The starting design was a minibinder of 64 residues, folded into three helices and set against a class II aldolase/adducin N-terminal domain-containing protein from Tremellomycetes. Every structure and binding outcome described here came from computation, not experiment.

Target sequence: MSTQTSTQTATATNPILRLRGGPPAARSKPYRPPVFATKEEERKHLKERLAASFRIFSKLGYDEGVAGHITVRDPINPEAFWVNPYGVAFDLLTVSDLLLIDHDGNILEGTGKPGDGQIYNAAGFAIHGAVHKLRPDIHAAAHSHTTYGRAFSVLGRNLDIVSQDAAAFADTVRLYDSFGGIVLDDEEGRNICAALGPHGKGVILQNHGILSAAQTVDAAVAFFVRLEQLCESQLKSDSIGAPKAVEQEDIAAVFAAHGGEEEAFFQAQEMFEWIEHETGGDYKV

Starting binder: MSKEERAKAAILGSAYEARKDGDEEYVRNMEKYFGVNLDDYSDEELDEYERLWKENFGRSRRRR

Modelled complex:
Amino acid sequence: MSTQTSTQTATATNPILRLRGGPPAARSKPYRPPVFATKEEERKHLKERLAASFRIFSKLGYDEGVAGHITVRDPINPEAFWVNPYGVAFDLLTVSDLLLIDHDGNILEGTGKPGDGQIYNAAGFAIHGAVHKLRPDIHAAAHSHTTYGRAFSVLGRNLDIVSQDAAAFADTVRLYDSFGGIVLDDEEGRNICAALGPHGKGVILQNHGILSAAQTVDAAVAFFVRLEQLCESQLKSDSIGAPKAVEQEDIAAVFAAHGGEEEAFFQAQEMFEWIEHETGGDYKV
Amino acid sequence: MSKEERAKAAILGSAYEARKDGDEEYVRNMEKYFGVNLDDYSDEELDEYERLWKENFGRSRRRR
Repeated sequence: MSTQTSTQTATATNPILRLRGGPPAARSKPYRPPVFATKEEERKHLKERLAASFRIFSKLGYDEGVAGHITVRDPINPEAFWVNPYGVAFDLLTVSDLLLIDHDGNILEGTGKPGDGQIYNAAGFAIHGAVHKLRPDIHAAAHSHTTYGRAFSVLGRNLDIVSQDAAAFADTVRLYDSFGGIVLDDEEGRNICAALGPHGKGVILQNHGILSAAQTVDAAVAFFVRLEQLCESQLKSDSIGAPKAVEQEDIAAVFAAHGGEEEAFFQAQEMFEWIEHETGGDYKV
Repeated sequence: MSKEERAKAAILGSAYEARKDGDEEYVRNMEKYFGVNLDDYSDEELDEYERLWKENFGRSRRRR
């Protein structure tokens, strides 16, 4: 078996362009976050994408209980991040409900849950805060106690690379093989981030659930959806038989074509377009 | 392996991978927040920590 890696491959044609048919002008369009004239415009956009991401999670059923959190780094104060308030259903969240929290847990902006005020989940803060601090390239992270993510997380093992979608992660899904109960201090959050490593896009939290991490809210949503679906598919296939692993050479090829932030951003766009169409953008208030 | 040994493998193994990739910021963050210095370890020790970290977290050929 041979693998083709070279300096030319690292600087070669965008793999997304190889996946697209059609006219050259249409094929070449990048799928990247918008560029904003001001940080204030960027903040408004990110808060809107964050609110939309909760509506997407609600539509997909990733909203069970009050344990879910999605965060995005603030473009004006990069040492702080936006998060949902504790106890508000994902289907009811709007931009005005979001809280801006610094690394010390101080609430800098946001009204929080109507009637109850500024409440955030301390475990969510501990985990997501550590991720944003230790991996400055991670601008967004998503976590929820989803059915298949929780079910897979009790097995003491990582996902196997037995499908094209699993190969698109390659080795960027990690296992945090430790359970310390409710995460209430910085040490556990930092240990989760160490398990995630410098290139991790997802982590299975033993006895807990799953988390995704990305450069954009959009990509964090796409990675989370893929991770949850892989948990489901592997649980189902393992219950029937012994799946055949993807060959190592094929893993590298799939990852080069599908594993990047730009592809994840692209894959997320249809979900964000659907939710805006379905809601009329009512989450933007 | 104990929780402490798994954490140490993740800390040193992931930082070693990052150093080999030239990601100096990640290495500095890990050394700062965990109070470690990769230069205190031989390449053989760091290779073992990286192996342990990846073995526990990145299996690709599991069968029932």

Binder helix 1 placed R6 against the backbone of target D177, A10 on target A194, and D21 beside target H199. Helix 2 covered the target's K133 to P136 stretch and reached its R190 through binder F34. Helix 3 brought binder W53 and F57 to the strand carrying target R174 and L175. Throughout, positions up to 64 belong to the binder, and higher numbers to the target.

## Step 1: Y33E

Variant Y33E showed a large gain in predicted affinity and became the working design. On helix 2, tyrosine had rested against target K133 and L134. Glutamate kept the L134 contact, reached R190 and formed a salt bridge with K133. An acid probably suited these basic neighbours better, even though binder R62 lost its salt bridge to target D160.

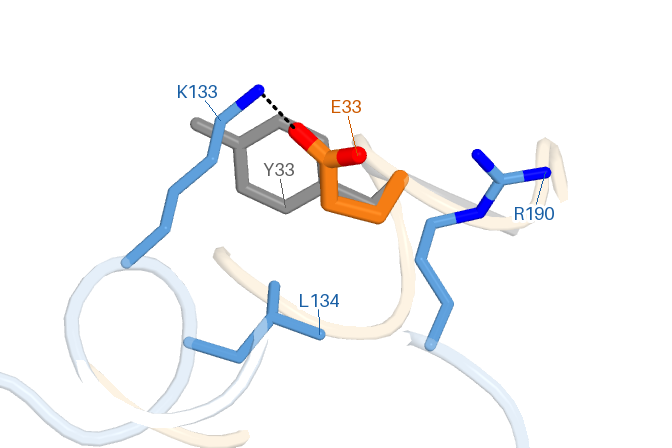
Y33E beside target K133, L134 and R190, with the old side chain gray, the new one orange and target residues blue. Here and below, any dashes link polar atoms that lie close in one sampled model; only those that persist from model to model count as bonds in the text.

## Step 2: R6A

After R6A, the computed affinity was much lower. Arginine had lain along target D177 and hydrogen-bonded to its backbone, whereas alanine made no lasting contact. Nearby, binder K3 traded its bond to the F179 backbone for a salt bridge with E188, apparently a poor replacement. R6 stayed.

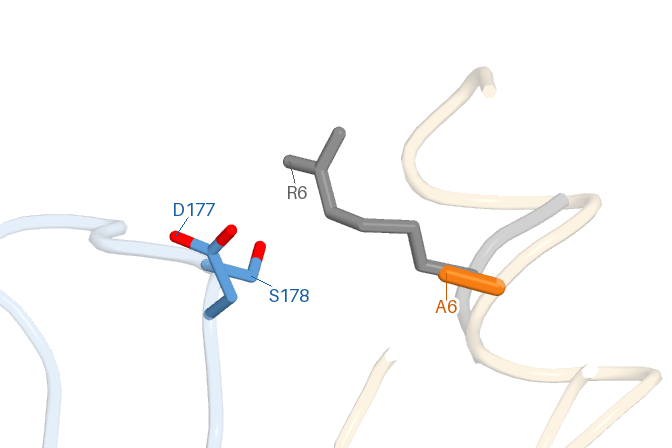
R6A beside target D177 and S178.

## Step 3: F57W

Swapped into the working design, F57W left predicted binding about the same. In that design, F57 on helix 3 had no consistent target partner. The larger indole reached target N158 and R174, but the added contact brought no clear benefit, and the change was not kept.

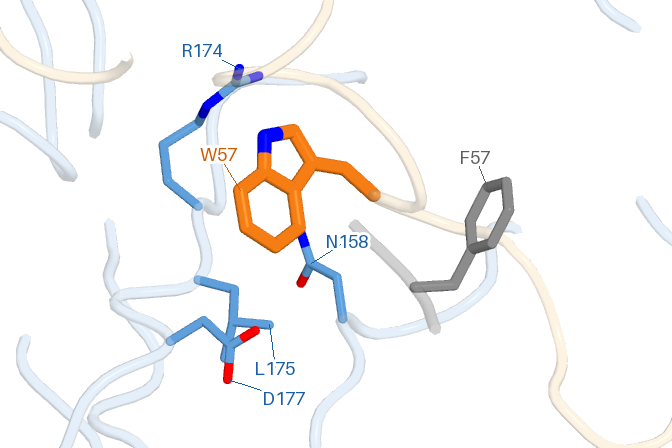
F57W near target N158, R174, L175 and D177, with the old binder laid onto the new pose.

## Step 4: N29D

Judged against the working design, the N29D variant's modelled hold was looser. Asparagine on helix 2 had hydrogen-bonded to the backbone of target L134, which aspartate only grazed, and binder E25 also left P136. An amide can donate a hydrogen bond to a backbone carbonyl and a carboxylate cannot, which may explain the loss. N29 was retained.

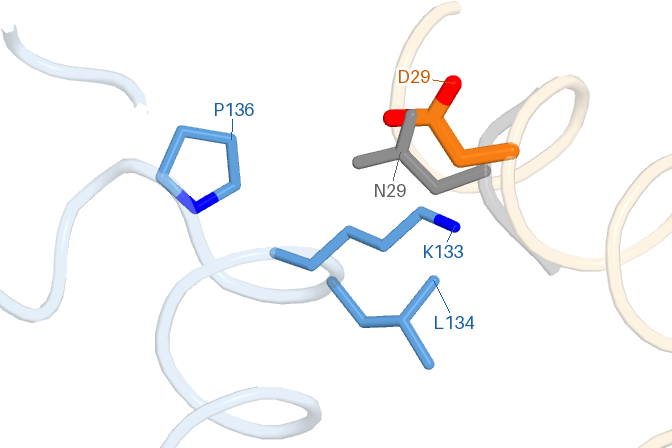
N29D beside target K133, L134 and P136.

## Step 5: F34I

Relative to the working design, F34I was predicted to bind far worse and was dropped. The phenyl ring had lain against target R190 and A194, while isoleucine found no stable contact. Binder E33 also came off R190, and W53 shifted its hydrogen bond from the A195 backbone to that of A194. The β-branched shape may have fitted this helical position poorly.

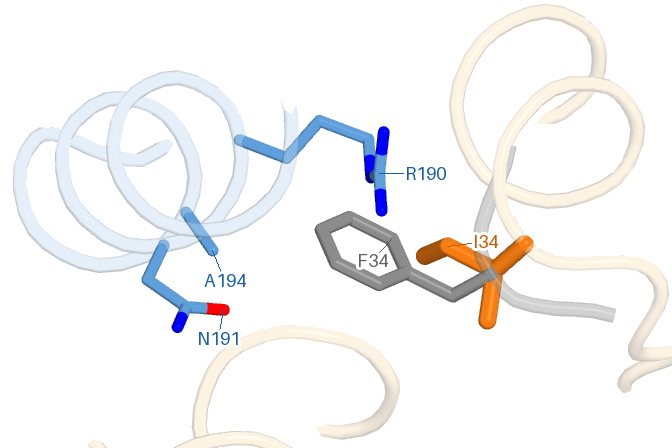
F34I beside target R190, N191 and A194.

## Step 6: G58Q

With G58Q, predicted binding improved, and the change joined the working design. Glycine on helix 3 had offered no steady contact, and glutamine itself only brushed target D171. Elsewhere, binder R6 gained a hydrogen bond to S178, N56 gained one to the L175 backbone, and F57 settled on R174. Replacing flexible glycine may have steadied the helix and helped seat its neighbours.

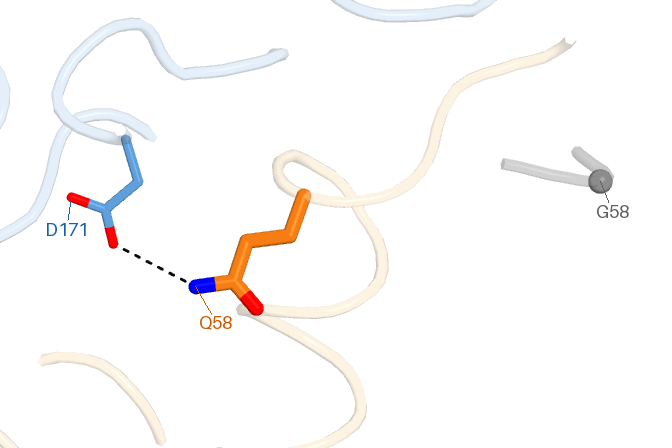
G58Q near target D171, with the old binder laid onto the new pose.

## Step 7: F57W

Variant F57W, now tested alongside Q58, showed essentially no change in computed affinity. Phenylalanine already touched target R174 and L175, and its backbone hydrogen-bonded to N158. Tryptophan preserved all of this and added D171, while binder E33 lost a salt bridge with R190. The extra ring area again seemed unnecessary, and F57 stayed.

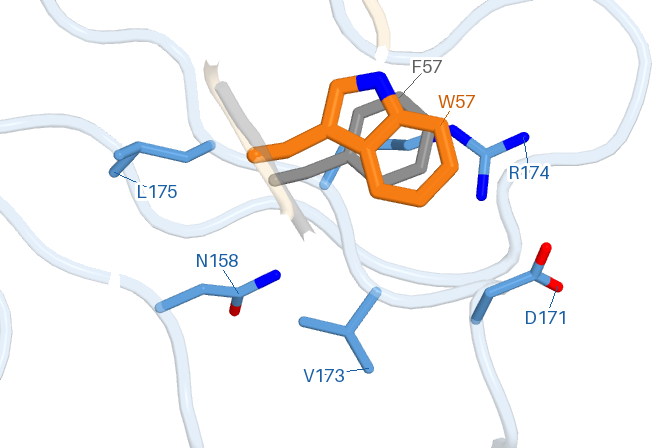
F57W among target N158, D171, V173, R174 and L175.

## Step 8: D23V

After D23V, the expected affinity was higher, and valine was carried forward. This loop position remained peripheral, skimming target P198 before and H199 afterwards, so its own contacts did not explain the gain. The effect may have been indirect: binder E17 now met P198, while E33 gained packing against K133 and lost its salt bridge with R190.

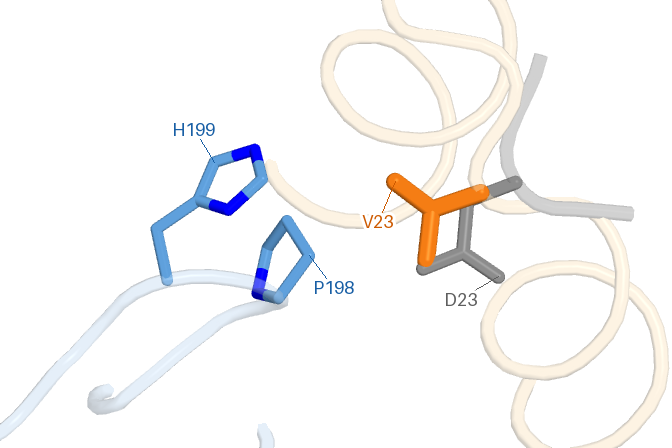
D23V near target P198 and H199.

## Step 9: Q58G

Introduced into the working design, Q58G severely impaired modelled binding. By now glutamine was hydrogen-bonding to target D171, whereas glycine scarcely reached N158. Binder F57 lost its packing on D171 and R174, and R6 lost its bond to S178. This supported the idea that Q58 both made a polar contact and organised the interface around it. Glutamine was kept.

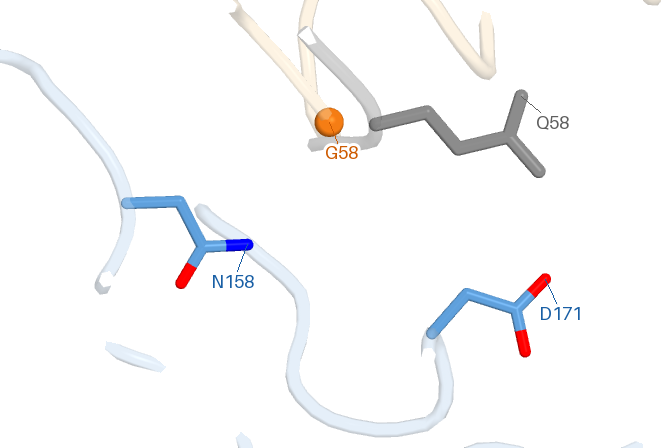
Q58G near target N158 and D171.

## Step 10: D21I

Compared with the working design, the D21I variant's predicted grip was much looser. Aspartate on helix 1 had hydrogen-bonded to target H199. Isoleucine still touched the histidine but had no polar group to offer, and binder R6 and F57 lost contacts farther away. Nonpolar packing apparently could not replace the hydrogen bond, so D21 remained.

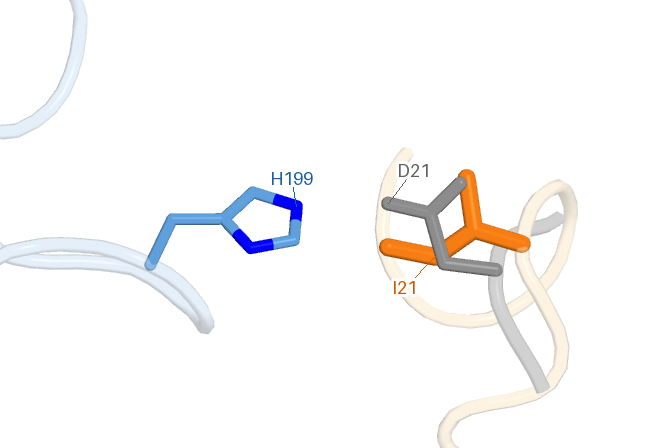
D21I beside target H199.

## Step 11: A10M

Relative to the working design, A10M was expected to bind worse and was set aside. Methionine sat on target A194 just as alanine had, but binder R6, a helical turn away, lost its hydrogen bonds to D177 and S178. The longer side chain probably nudged helix 1 out of position.

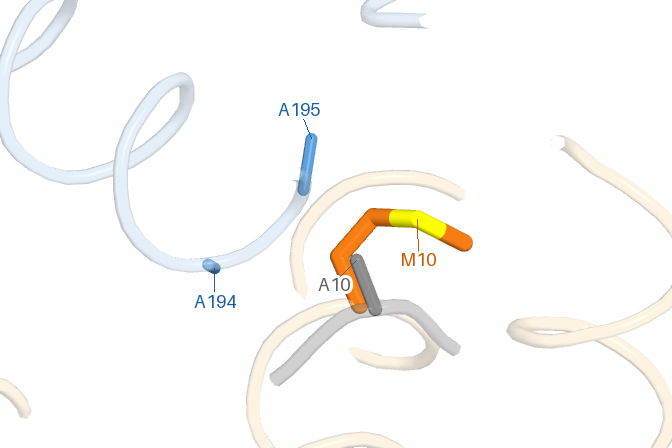
A10M beside target A194 and A195.

## Step 12: S14W

With S14W, computed binding worsened sharply. Serine on helix 1 had lightly touched target A194, G197 and P198. The tryptophan variant could not be placed reliably on the target, so its contacts could not be read. There was plausibly too little room for an indole, and serine stayed.

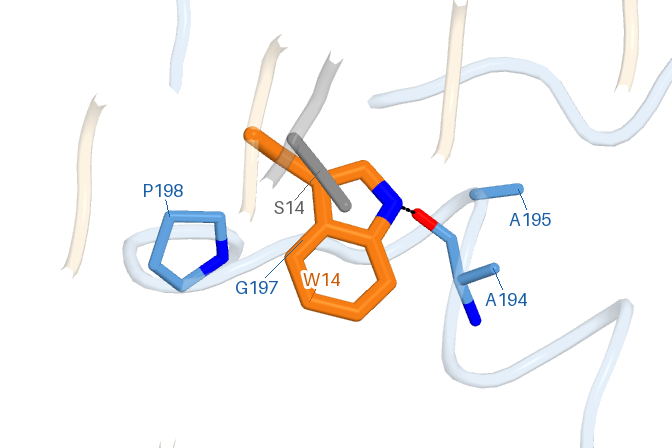
S14W with target A194, A195, G197 and P198.

## Step 13: A10F

Variant A10F showed a loss in predicted affinity and was not adopted. Phenylalanine extended alanine's contact with target A194 to A195, yet binder R6 again lost its hydrogen bonds to D177 and S178. A flexible chain and a rigid ring had now caused the same disruption, suggesting that bulk was the problem.

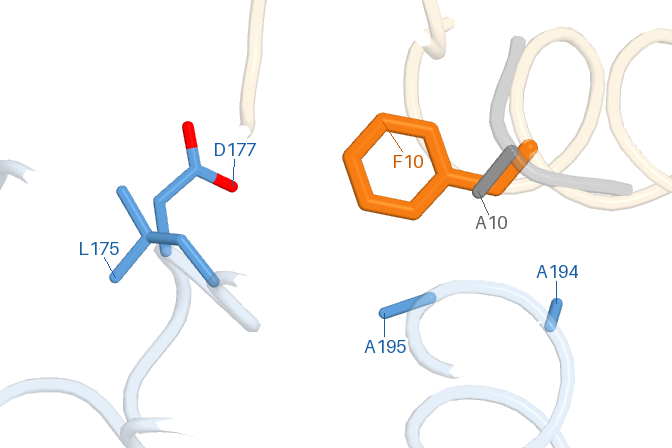
A10F among target L175, D177, A194 and A195.

## Step 14: F34W

After F34W, the modelled affinity was lower. Tryptophan kept phenylalanine's contact with target R190 and added N191, but neighbouring binder E33 stopped packing against K133. The larger ring may have disturbed the seating of helix 2. F34 was retained.

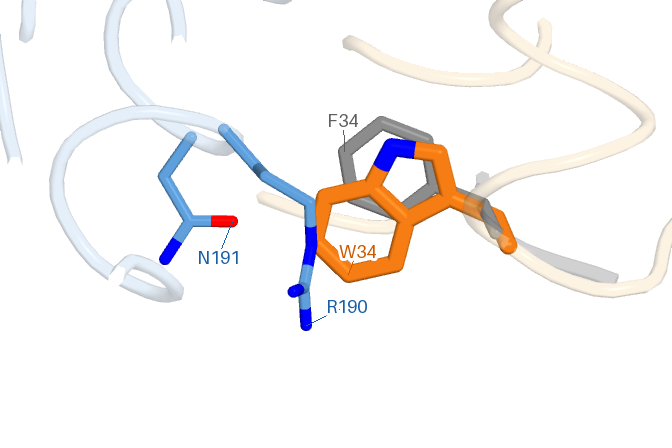
F34W beside target R190 and N191.

## Step 15: F34A

Placed in the working design, F34A did not appreciably alter predicted binding and was not carried forward. Alanine hardly reached target R190, but binder I11 now leaned on that residue, perhaps compensating, while Q58 lost its bond to D171. The ring therefore seemed dispensable, and the losses with isoleucine and tryptophan more likely reflected awkward shapes than missing phenylalanine contacts.

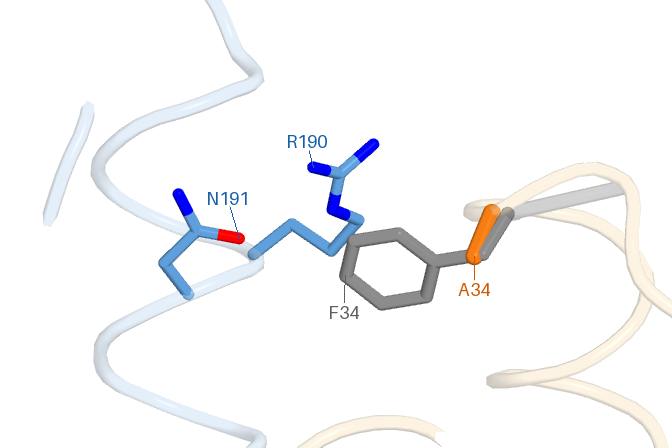
F34A beside target R190 and N191.

## Step 16: N56Y

Judged against the working design, the N56Y variant's computed hold was far looser. Asparagine on helix 3 had nestled against target L175 and hydrogen-bonded to its backbone. Tyrosine made only glancing contact with L175 and D177, and binder F57 lost its backbone bond to N158. The compact amide probably fitted this strand in a way the long phenol could not. N56 stayed.

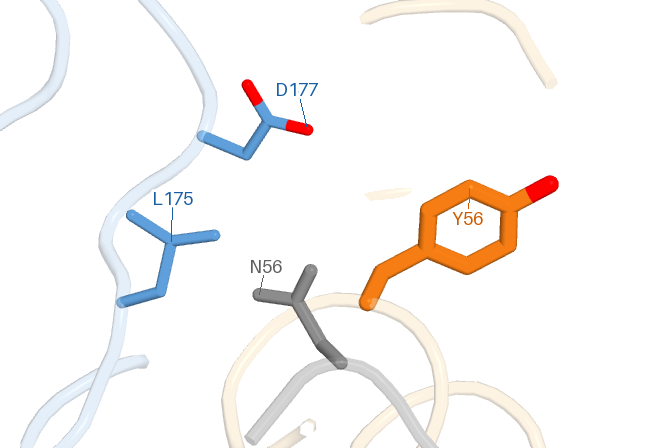
N56Y near target L175 and D177.

## The final design and the target's preferences

The best design was the one reached in step 8. It carried Y33E, G58Q and D23V, had a confidently modelled interface, and was predicted to bind far better than the start.

Final binder: MSKEERAKAAILGSAYEARKDGVEEYVRNMEKEFGVNLDDYSDEELDEYERLWKENFQRSRRRR

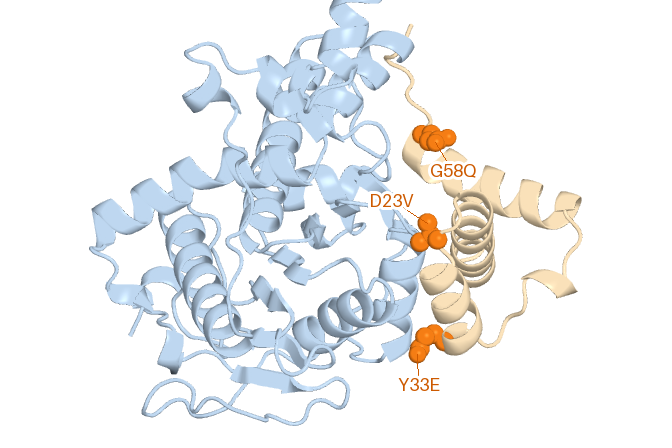
The final complex, with the target pale blue, the binder pale orange and the changed side chains V23, E33 and Q58 as orange spheres.

The predictions favored a binder held by well-placed polar side chains. These were glutamate at 33 beside target K133 and R190, arginine at 6 for D177 and S178, aspartate at 21 for H199, and glutamine at 58 for D171. Asparagines at 29 and 56 served the target backbone at L134 and L175. Binder Y26 and W53 supplied aromatic packing near target G197, although neither was varied, and valine was preferred to aspartate at loop position 23.

The predictions disfavored removing those hydrogen-bonding groups, or adding bulk at binder positions 10 and 14, where small residues faced target A194. Position 34 accepted phenylalanine or alanine but fared worse with isoleucine or tryptophan, and position 57 gained nothing clear from a larger ring. In these models, touching more of the target was not enough to improve binding.